The target is a phage tail assembly protein from Xanthobacter.

Target sequence: MASTTITLDEPVLGHGGEIRTLTVREPKGHEFFEFGEPFSHARNPDGTIYSIEIDGVLKKYVAACVENAGEPELMRLCLADAMAVKDAVLGFFTGARLKNSAKSATS

Starting minibinder sequence: SELRARAEELLREVEDAPIEEPEGRARFHEYLEARVEAKLAARPDLSPARRYRFSGFLYSALVVVDEVAGTGDPELAEQTATSFRRQARELN

Folding the sequences together gives this model.
């Protein structure tokens, strides 16, 4: 199971002491079945496409995938660190899409 | 940079590969990834919010291109690929 480590700009106090890094694991398939896609897509009148984060979905993945902190610690992250954690989770979804695309091309 | 050069090489290949085909779609996905990686590598000073927006763009483009390829509409697929190629070149 892949994971990544985030160094916090502003450490938070956890149950067992100060937390200076977060370990974020890859979401599991059953979590994807339960929580769903993190983004939806909309088209501007000029035809360009933009993304809209689906409210509350990445939050569920963050809560499930951060291995060394619970919701109380996650709620105390500064904005920069919260965005870094969301980015790490989103990166796993991108990787899965790229992997599936390569698999389809070879079949 | 090497990342930028790789993205430009992929762009030339992608323009000749239809995204409704799995191989063309995989090349397009690789191009988008290379473009975003090049932008992120060139700008280590970006705020976390801006980095997140680039990641969101990449993910969204992969999802939308996959969906459009499933419709069997080559004109829509080409229009969609052209739009994302332009947006990727103009990312800031």
């Amino acid at each position: 199971m892949a994971s990544t480590t985030i160094t916090l700009d502003e450490p938070v106090l956890g149950h067992g002491g100060e937390i200076r890094t977060l370990t974020v694991r890859e979401p599991k398939g059953h979590e994807f079945f339960e929580f769903g896609e993190p983004f939806s897509h909309a088209r501007n009148p000029d035809g360009t496409i933009y993304s809209i984060e689906i409210d509350g979905v990445l939050k569920k993945y963050v809560a499930a995938c951060v291995e060394n902190a619970g919701e109380p610690e996650l709620m105390r992250l500064c904005l920069a660190d919260a965005m870094a954690v969301k980015d790490a989770v989103l990166g796993f979804f991108t990787g899965a899409r790229l992997k599936n695309s390569a698999k389809s091309a070879t079949s | 940079s090497e990342l930028r050069a790789r993205a430009e090489e992929l762009l030339r290949e992608v323009e000749d590969a239809p995204i409704e085909e799995p191989e063309g779609r995989a090349r397009f996905h690789e191009y988008l990834e290379a473009r975003v990686e090049a932008k992120l590598a060139a700008r280590p000073d970006l705020s976390p919010a801006r980095r997140y927006r680039f990641s969101g763009f990449l993910y969204s483009a992969l999802v939308v291109v996959d969906e459009v390829a499933g419709t069997g509409d080559p004109e829509l697929a080409e229009q969609t690929a052209t739009s994302f190629r332009r947006q990727a070149r103009e990312l800031n």

All structures here are computed, and every effect on binding is a prediction that no experiment has tested.

## Step 1: Position 71

The mutation T71→S, in the binder's third helix, is far inferior to the starting design by the score. T71 has no stable contact with the target, yet with serine the complex can no longer be modeled with confidence. Serine keeps the hydroxyl and drops a methyl group, which may matter for packing within the binder, but the contacts offer no explanation. The starting design remains the template.

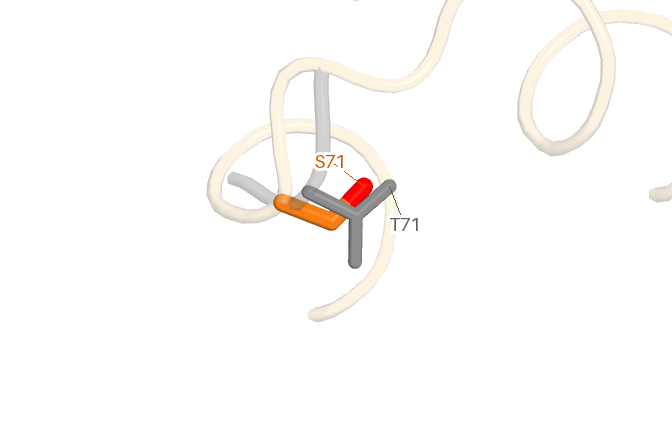
T71→S is overlaid on the template's pose, with the old side chain in gray and the new one in orange; target residues, blue in these close-ups, are too distant to appear. Here and below, any dashes link polar atoms that lie close in one sampled model; only those that persist from model to model count as bonds in the text.

## Step 2: Position 23

E23→I, in the second helix, scores far below the template. The glutamate only grazes target A105, and the isoleucine variant has no reliable placement on the target. Replacing a charged side chain with a β-branched hydrophobic one could disturb the local helix or its solvation. The mutation is dropped.

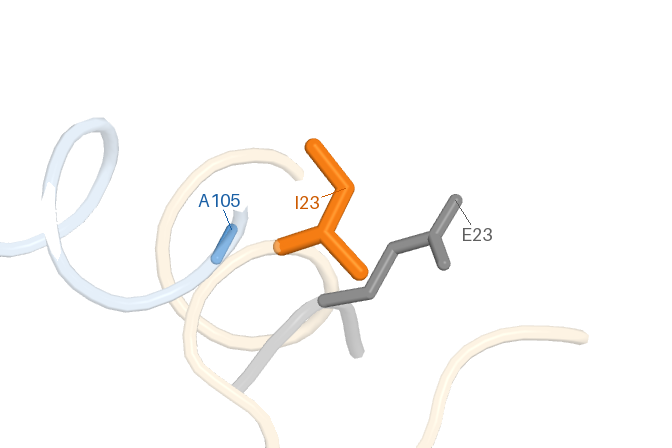
E23→I is overlaid on the template's pose, beside target A105.

## Step 3: Position 87

In the fourth helix, Q87→V gives a far inferior score. Binder Q87 makes only glancing contact with target I49, and with valine the binding mode becomes uncertain. A hydrophobic residue might seem a good partner for isoleucine, but valine is shorter than glutamine and less suited to a helix, either of which could count against it. Q87 stays.

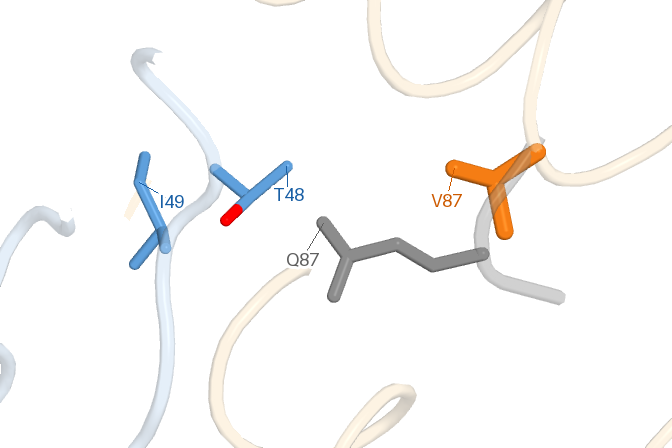
Q87→V is overlaid on the template's pose, near target T48 and I49.

## Step 4: Position 25

By the score, R25→G is far inferior to the template. The arginine, in the second helix, just brushes target S101, and the glycine variant yields no dependable model of the complex. So faint a contact is unlikely to account for the drop. More plausibly, glycine's flexibility loosens the helix that presents binder P22, H29 and E33 to the target. Arginine is retained.

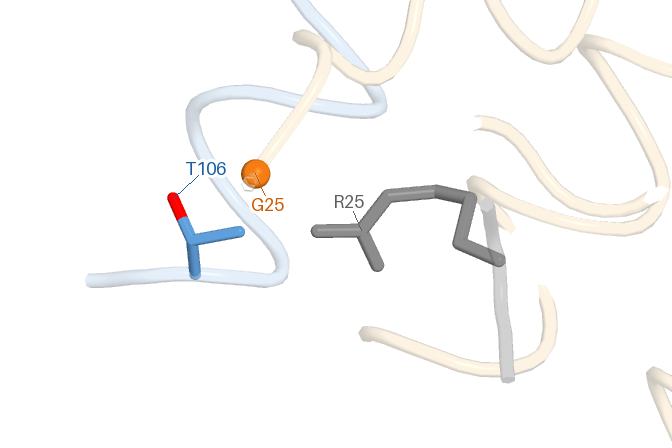
R25→G is overlaid on the template's pose, near target T106.

## Step 5: Position 59

Y59→D, in the third helix, proves far inferior by the score. The tyrosine sits at the heart of the interface, hydrogen bonding to target E37 while resting against target P38, F39, L90, F93 and R97. With aspartate, no trustworthy bound arrangement emerges.

The likely reason is that this site suits both parts of a tyrosine: the ring covers a largely hydrophobic patch, and the hydroxyl can donate a hydrogen bond to a carboxylate. Aspartate is too small to cover the patch and would bring a negative charge toward target E37. The template keeps Y59.

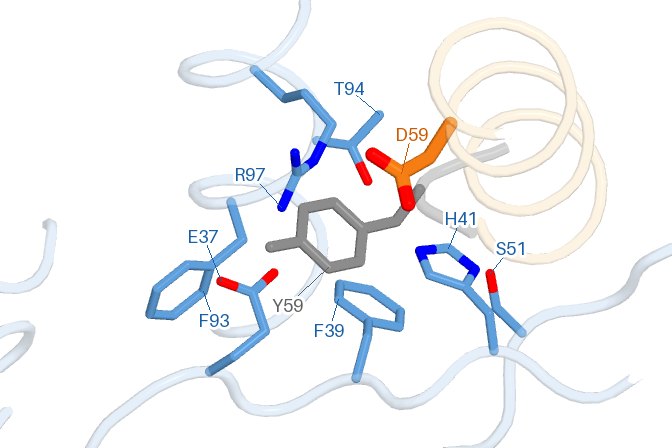
Y59→D is shown among target E37, F39, H41, S51, F93, T94 and R97.

## Step 6: Position 78

E78→R, in the fourth helix, is far superior to the template by the score. Neither the glutamate nor the arginine holds a lasting contact with the target. The differences appear on the third helix, where binder L62 now lies against target T94 and binder E67 against target H41.

The effect therefore seems indirect. Reversing a charge on this acidic binder may ease internal repulsion or adjust how the helices sit together, though the contacts do not establish a mechanism. The E78→R design becomes the template.

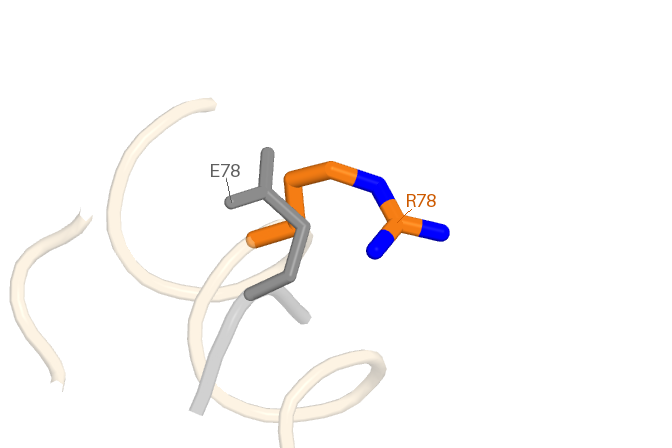
E78→R is shown with no target residue near enough to draw.

## Step 7: Position 30

With E30→R in the second helix, the score is inferior to that of the new template. The glutamate lightly touches target L98, whereas the arginine makes no persistent contact. Elsewhere, binder F84 meets target I49, but binder E67 loses its contact with target H41.

That loss may contribute, as may the removal of whatever support glutamate gives its own helix. Trading glutamate for arginine is evidently not a general recipe for this binder, and the mutation is not carried forward.

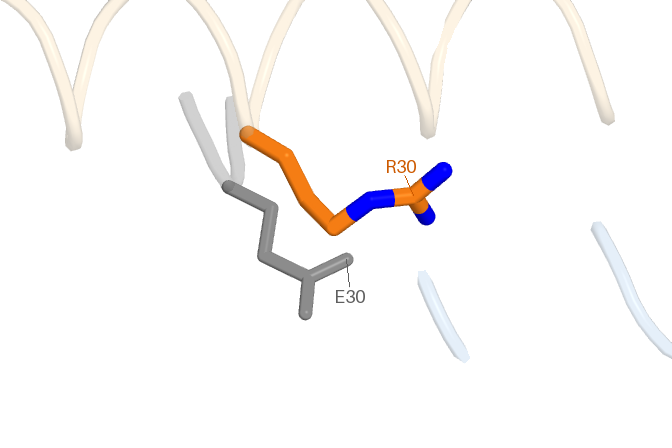
E30→R is shown, with no target residue within drawing range.

## Step 8: Position 63

The score for V63→Y, in the third helix, is far inferior. In the template, the valine nestles between target S51 and R97. Tyrosine keeps the contact with R97 but meets target H41 in place of S51, and binder E67 no longer lies against H41.

This suggests a space sized for a compact side chain, where an aromatic ring finds room only at a neighbor's expense. Valine stays in the template.

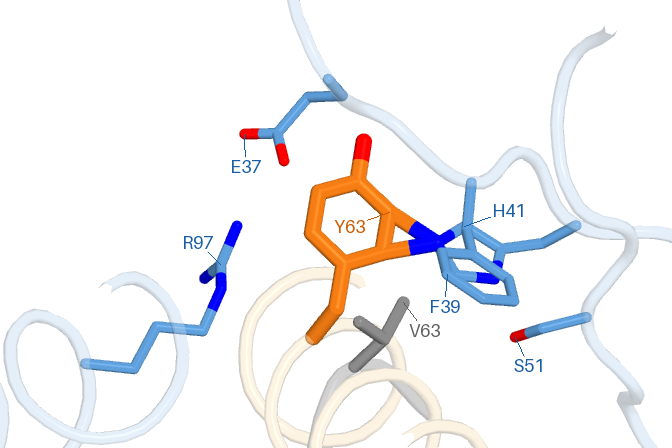
V63→Y is shown with target E37, F39, H41, S51 and R97.

## Step 9: Position 48

P48→L falls far short of the template's score. The proline, at the beginning of the third helix, rests on target A80, and with leucine the binder's position on the target is poorly defined. Leucine is also nonpolar, but it is larger and cannot restrain the backbone as proline does. That restraint may help start the helix and position binder A49 and Y52. The mutation is discarded.

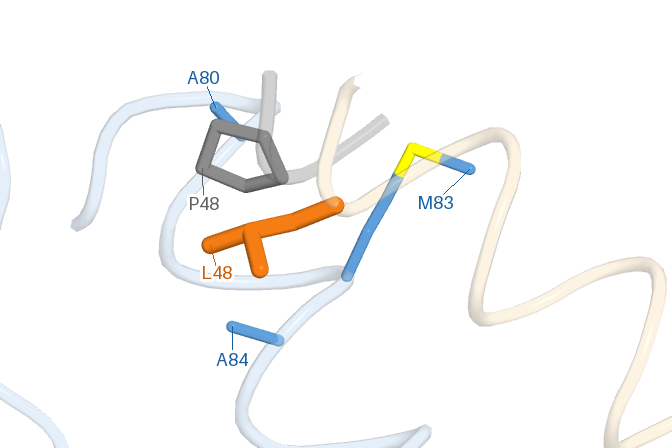
P48→L is shown beside target A80, M83 and A84.

## Step 10: Position 35

R35→Q, in the second helix, earns a superior score. Position 35 has no consistent contact with the target as either arginine or glutamine. On the third helix, however, binder S60 now fits against target F39 and S51.

Glutamine is polar, uncharged and comfortable in a helix, so it may let the binder settle a little differently against the target's strands. The contacts do not show how the change reaches S60. The template now carries R35→Q/E78→R.

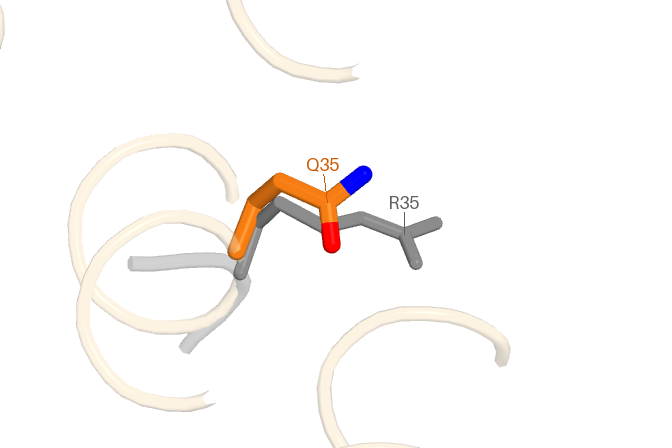
R35→Q is shown, too far from the target for any of its residues to appear.

## Step 11: Position 48

P48→I is far inferior to the current template by the score. Where proline sits against target A80, isoleucine leaves the modeled complex uncertain, just as leucine did. Since differently branched hydrophobic residues fare alike, the position probably depends on proline's compact ring or constrained backbone more than on nonpolar surface. P48 is kept.

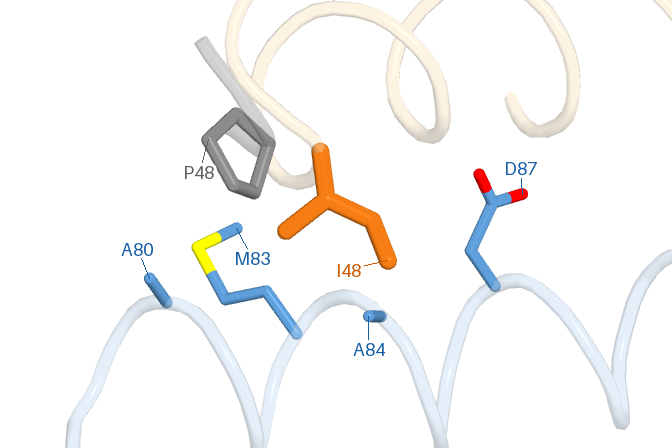
P48→I is overlaid on the template's pose, near target A80, M83, A84 and D87.

## Step 12: Position 62

Shortening a third-helix side chain with L62→A produces a far inferior score. The leucine spans target T94 and R97, while alanine reaches only R97. The second helix also changes its grip: binder A26 and H29 stop packing against target S101, and binder E33 leaves target L98.

New hydrogen bonds from binder R25 to target S101, including its backbone, and a contact between binder Y52 and target F39 do not compensate. Leucine's bulk appears to help seat both binder helices on this target helix, and it stays.

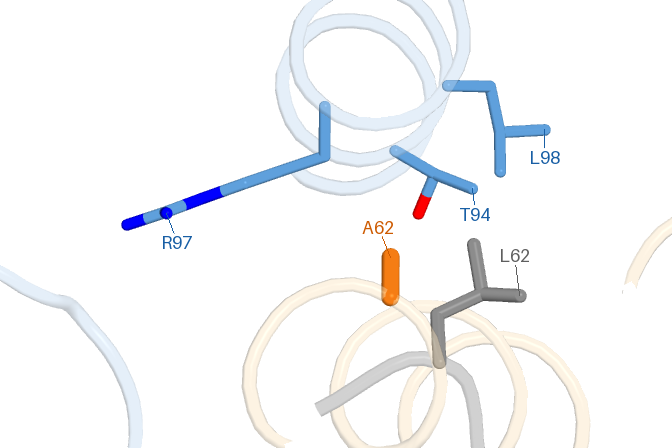
L62→A is shown against target T94, R97 and L98.

## Step 13: Position 26

A26→S, in the second helix, comes out inferior by the score. Alanine and serine both lie against target S101 and hydrogen bond to it through the binder's backbone, so the added hydroxyl gains no new partner. Farther away, binder S60 loses target F39 and binder L76 loses target T48.

Serine may be a poorer helix former here, or its hydroxyl may be costly to bury, but the local contacts do not explain the distant losses. The template is unchanged.

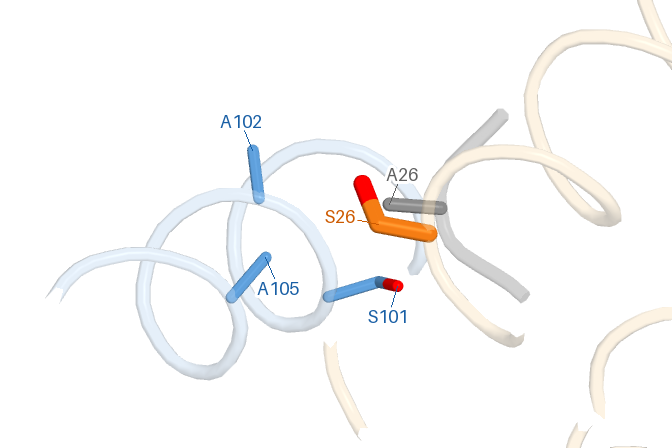
A26→S is shown near target S101, A102 and A105.

## Step 14: Position 63

Measured against the template's score, V63→L is far inferior. Valine contacts target S51 and R97; leucine keeps R97 but trades S51 for target E37 and F39. Binder S60 loses target F39, binder Y59 loses target T94, and binder H29 loses target L98.

There are gains too: binder Y52 touches target M83, binder V64 touches target H41, and binder S60 hydrogen bonds to target S51. As with tyrosine, though, the larger side chain gives up S51 and rearranges its neighbors, which supports the inference that valine's size fits best. V63 remains.

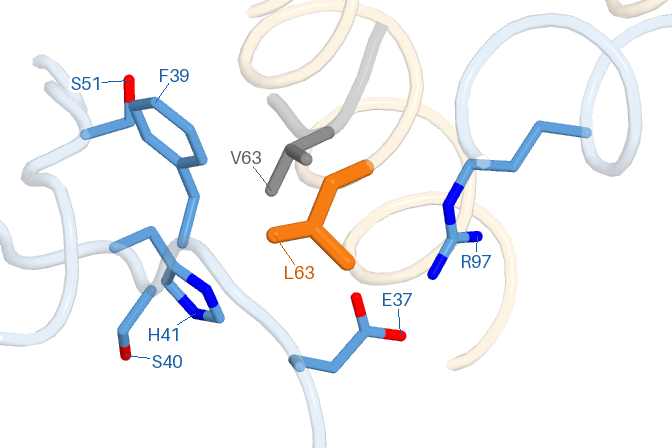
V63→L is shown among target E37, F39, S40, H41, S51 and R97.

## Step 15: Position 30

E30→G receives a far inferior score. The glutamate only skims target L98, yet the glycine variant cannot be placed on the target with confidence. Both replacements at this position score below glutamate, so it may have a stabilizing role within the binder. Glycine's additional cost to the helix could explain why its drop is steeper than arginine's. The mutation is set aside.

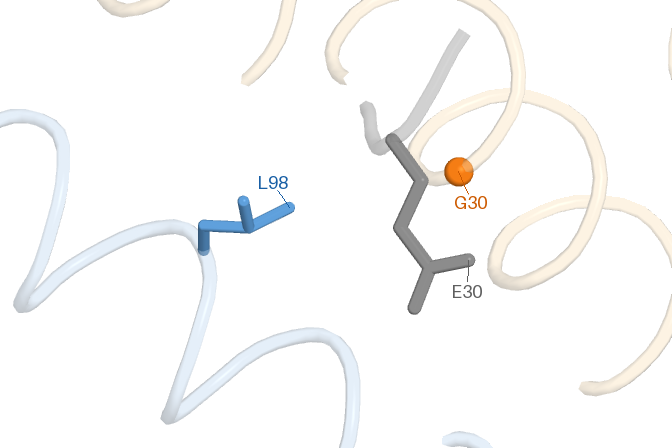
E30→G is shown next to target L98.

## Step 16: Position 33

E33→F, in the second helix, is far inferior to the template by the score. The glutamate lies against target L98, and phenylalanine reaches both L98 and target T94. Contacts also appear between binder S55 and target L90, binder V64 and target H41, and binder F84 and target I49.

However, binder H29 loses target L98, binder Y52 stops packing against target E53, and binder Y59 loses its hydrogen bond to target R97. The ring seems to add hydrophobic contact while unsettling more valuable interactions, including those of the central tyrosines. E33 is retained.

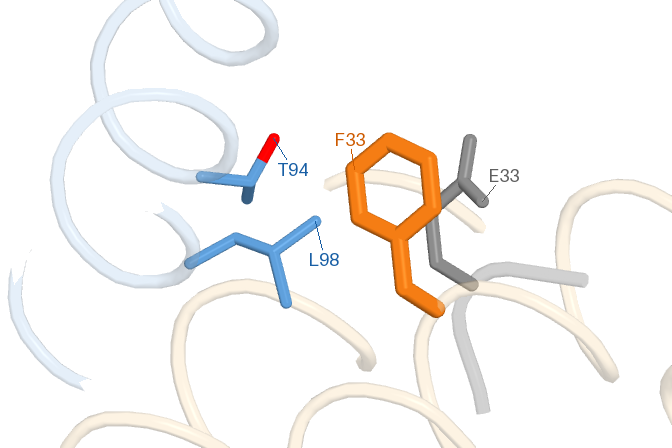
E33→F is shown with target T94 and L98.

## What the predictions favor

The best design is R35→Q/E78→R, which is far superior to the start by the score and has a confidently modeled interface.

Final sequence: SELRARAEELLREVEDAPIEEPEGRARFHEYLEAQVEAKLAARPDLSPARRYRFSGFLYSALVVVDEVAGTGDPELARQTATSFRRQARELN

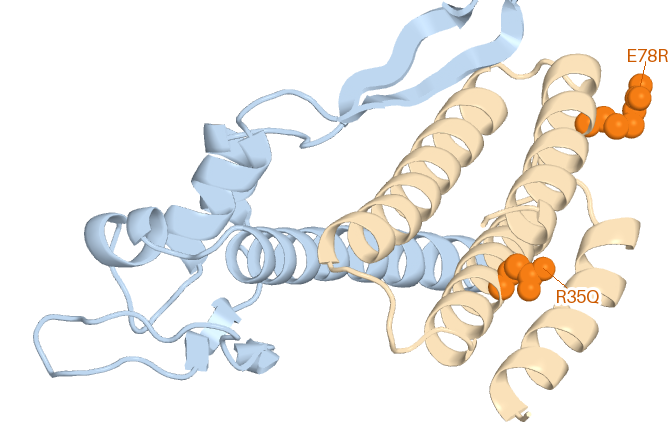
The final complex is shown with the target in pale blue, the binder in pale orange and the side chains changed by R35→Q/E78→R as orange spheres.

The binder's third helix carries most of the predicted interface. The predictions favor tyrosine at position 59, covering the patch around target F39, L90 and F93 and hydrogen bonding to target E37 and R97. They also favor proline at 48 against target A80, leucine's bulk at 62 against target T94 and R97, and a compact valine at 63 between target S51 and R97.

Other contacts are supported by the models alone, since no mutation probes them. Binder Y52 lies against target K86, D87 and L90 and hydrogen bonds to target E53. Binder S55 and E67 hydrogen bond to target D87 and H41, respectively, and binder D66 forms a salt bridge with target R97. Binder V64 and V68 supply small hydrophobic side chains for target I49.

Along the second helix, the predictions favor alanine at 26 against target S101 and glutamate at 33 against target L98, with binder H29 touching both target residues. They disfavor glycine at 25 or 30, aspartate at 59, and extra bulk at 33, 48 or 63, even when it adds contacts. Peripheral positions such as binder E23, T71 and Q87 cannot be assumed free to change. The predicted gains come from glutamine at 35 and arginine at 78, which make no stable contact with the target and appear to help the third helix sit more closely against it.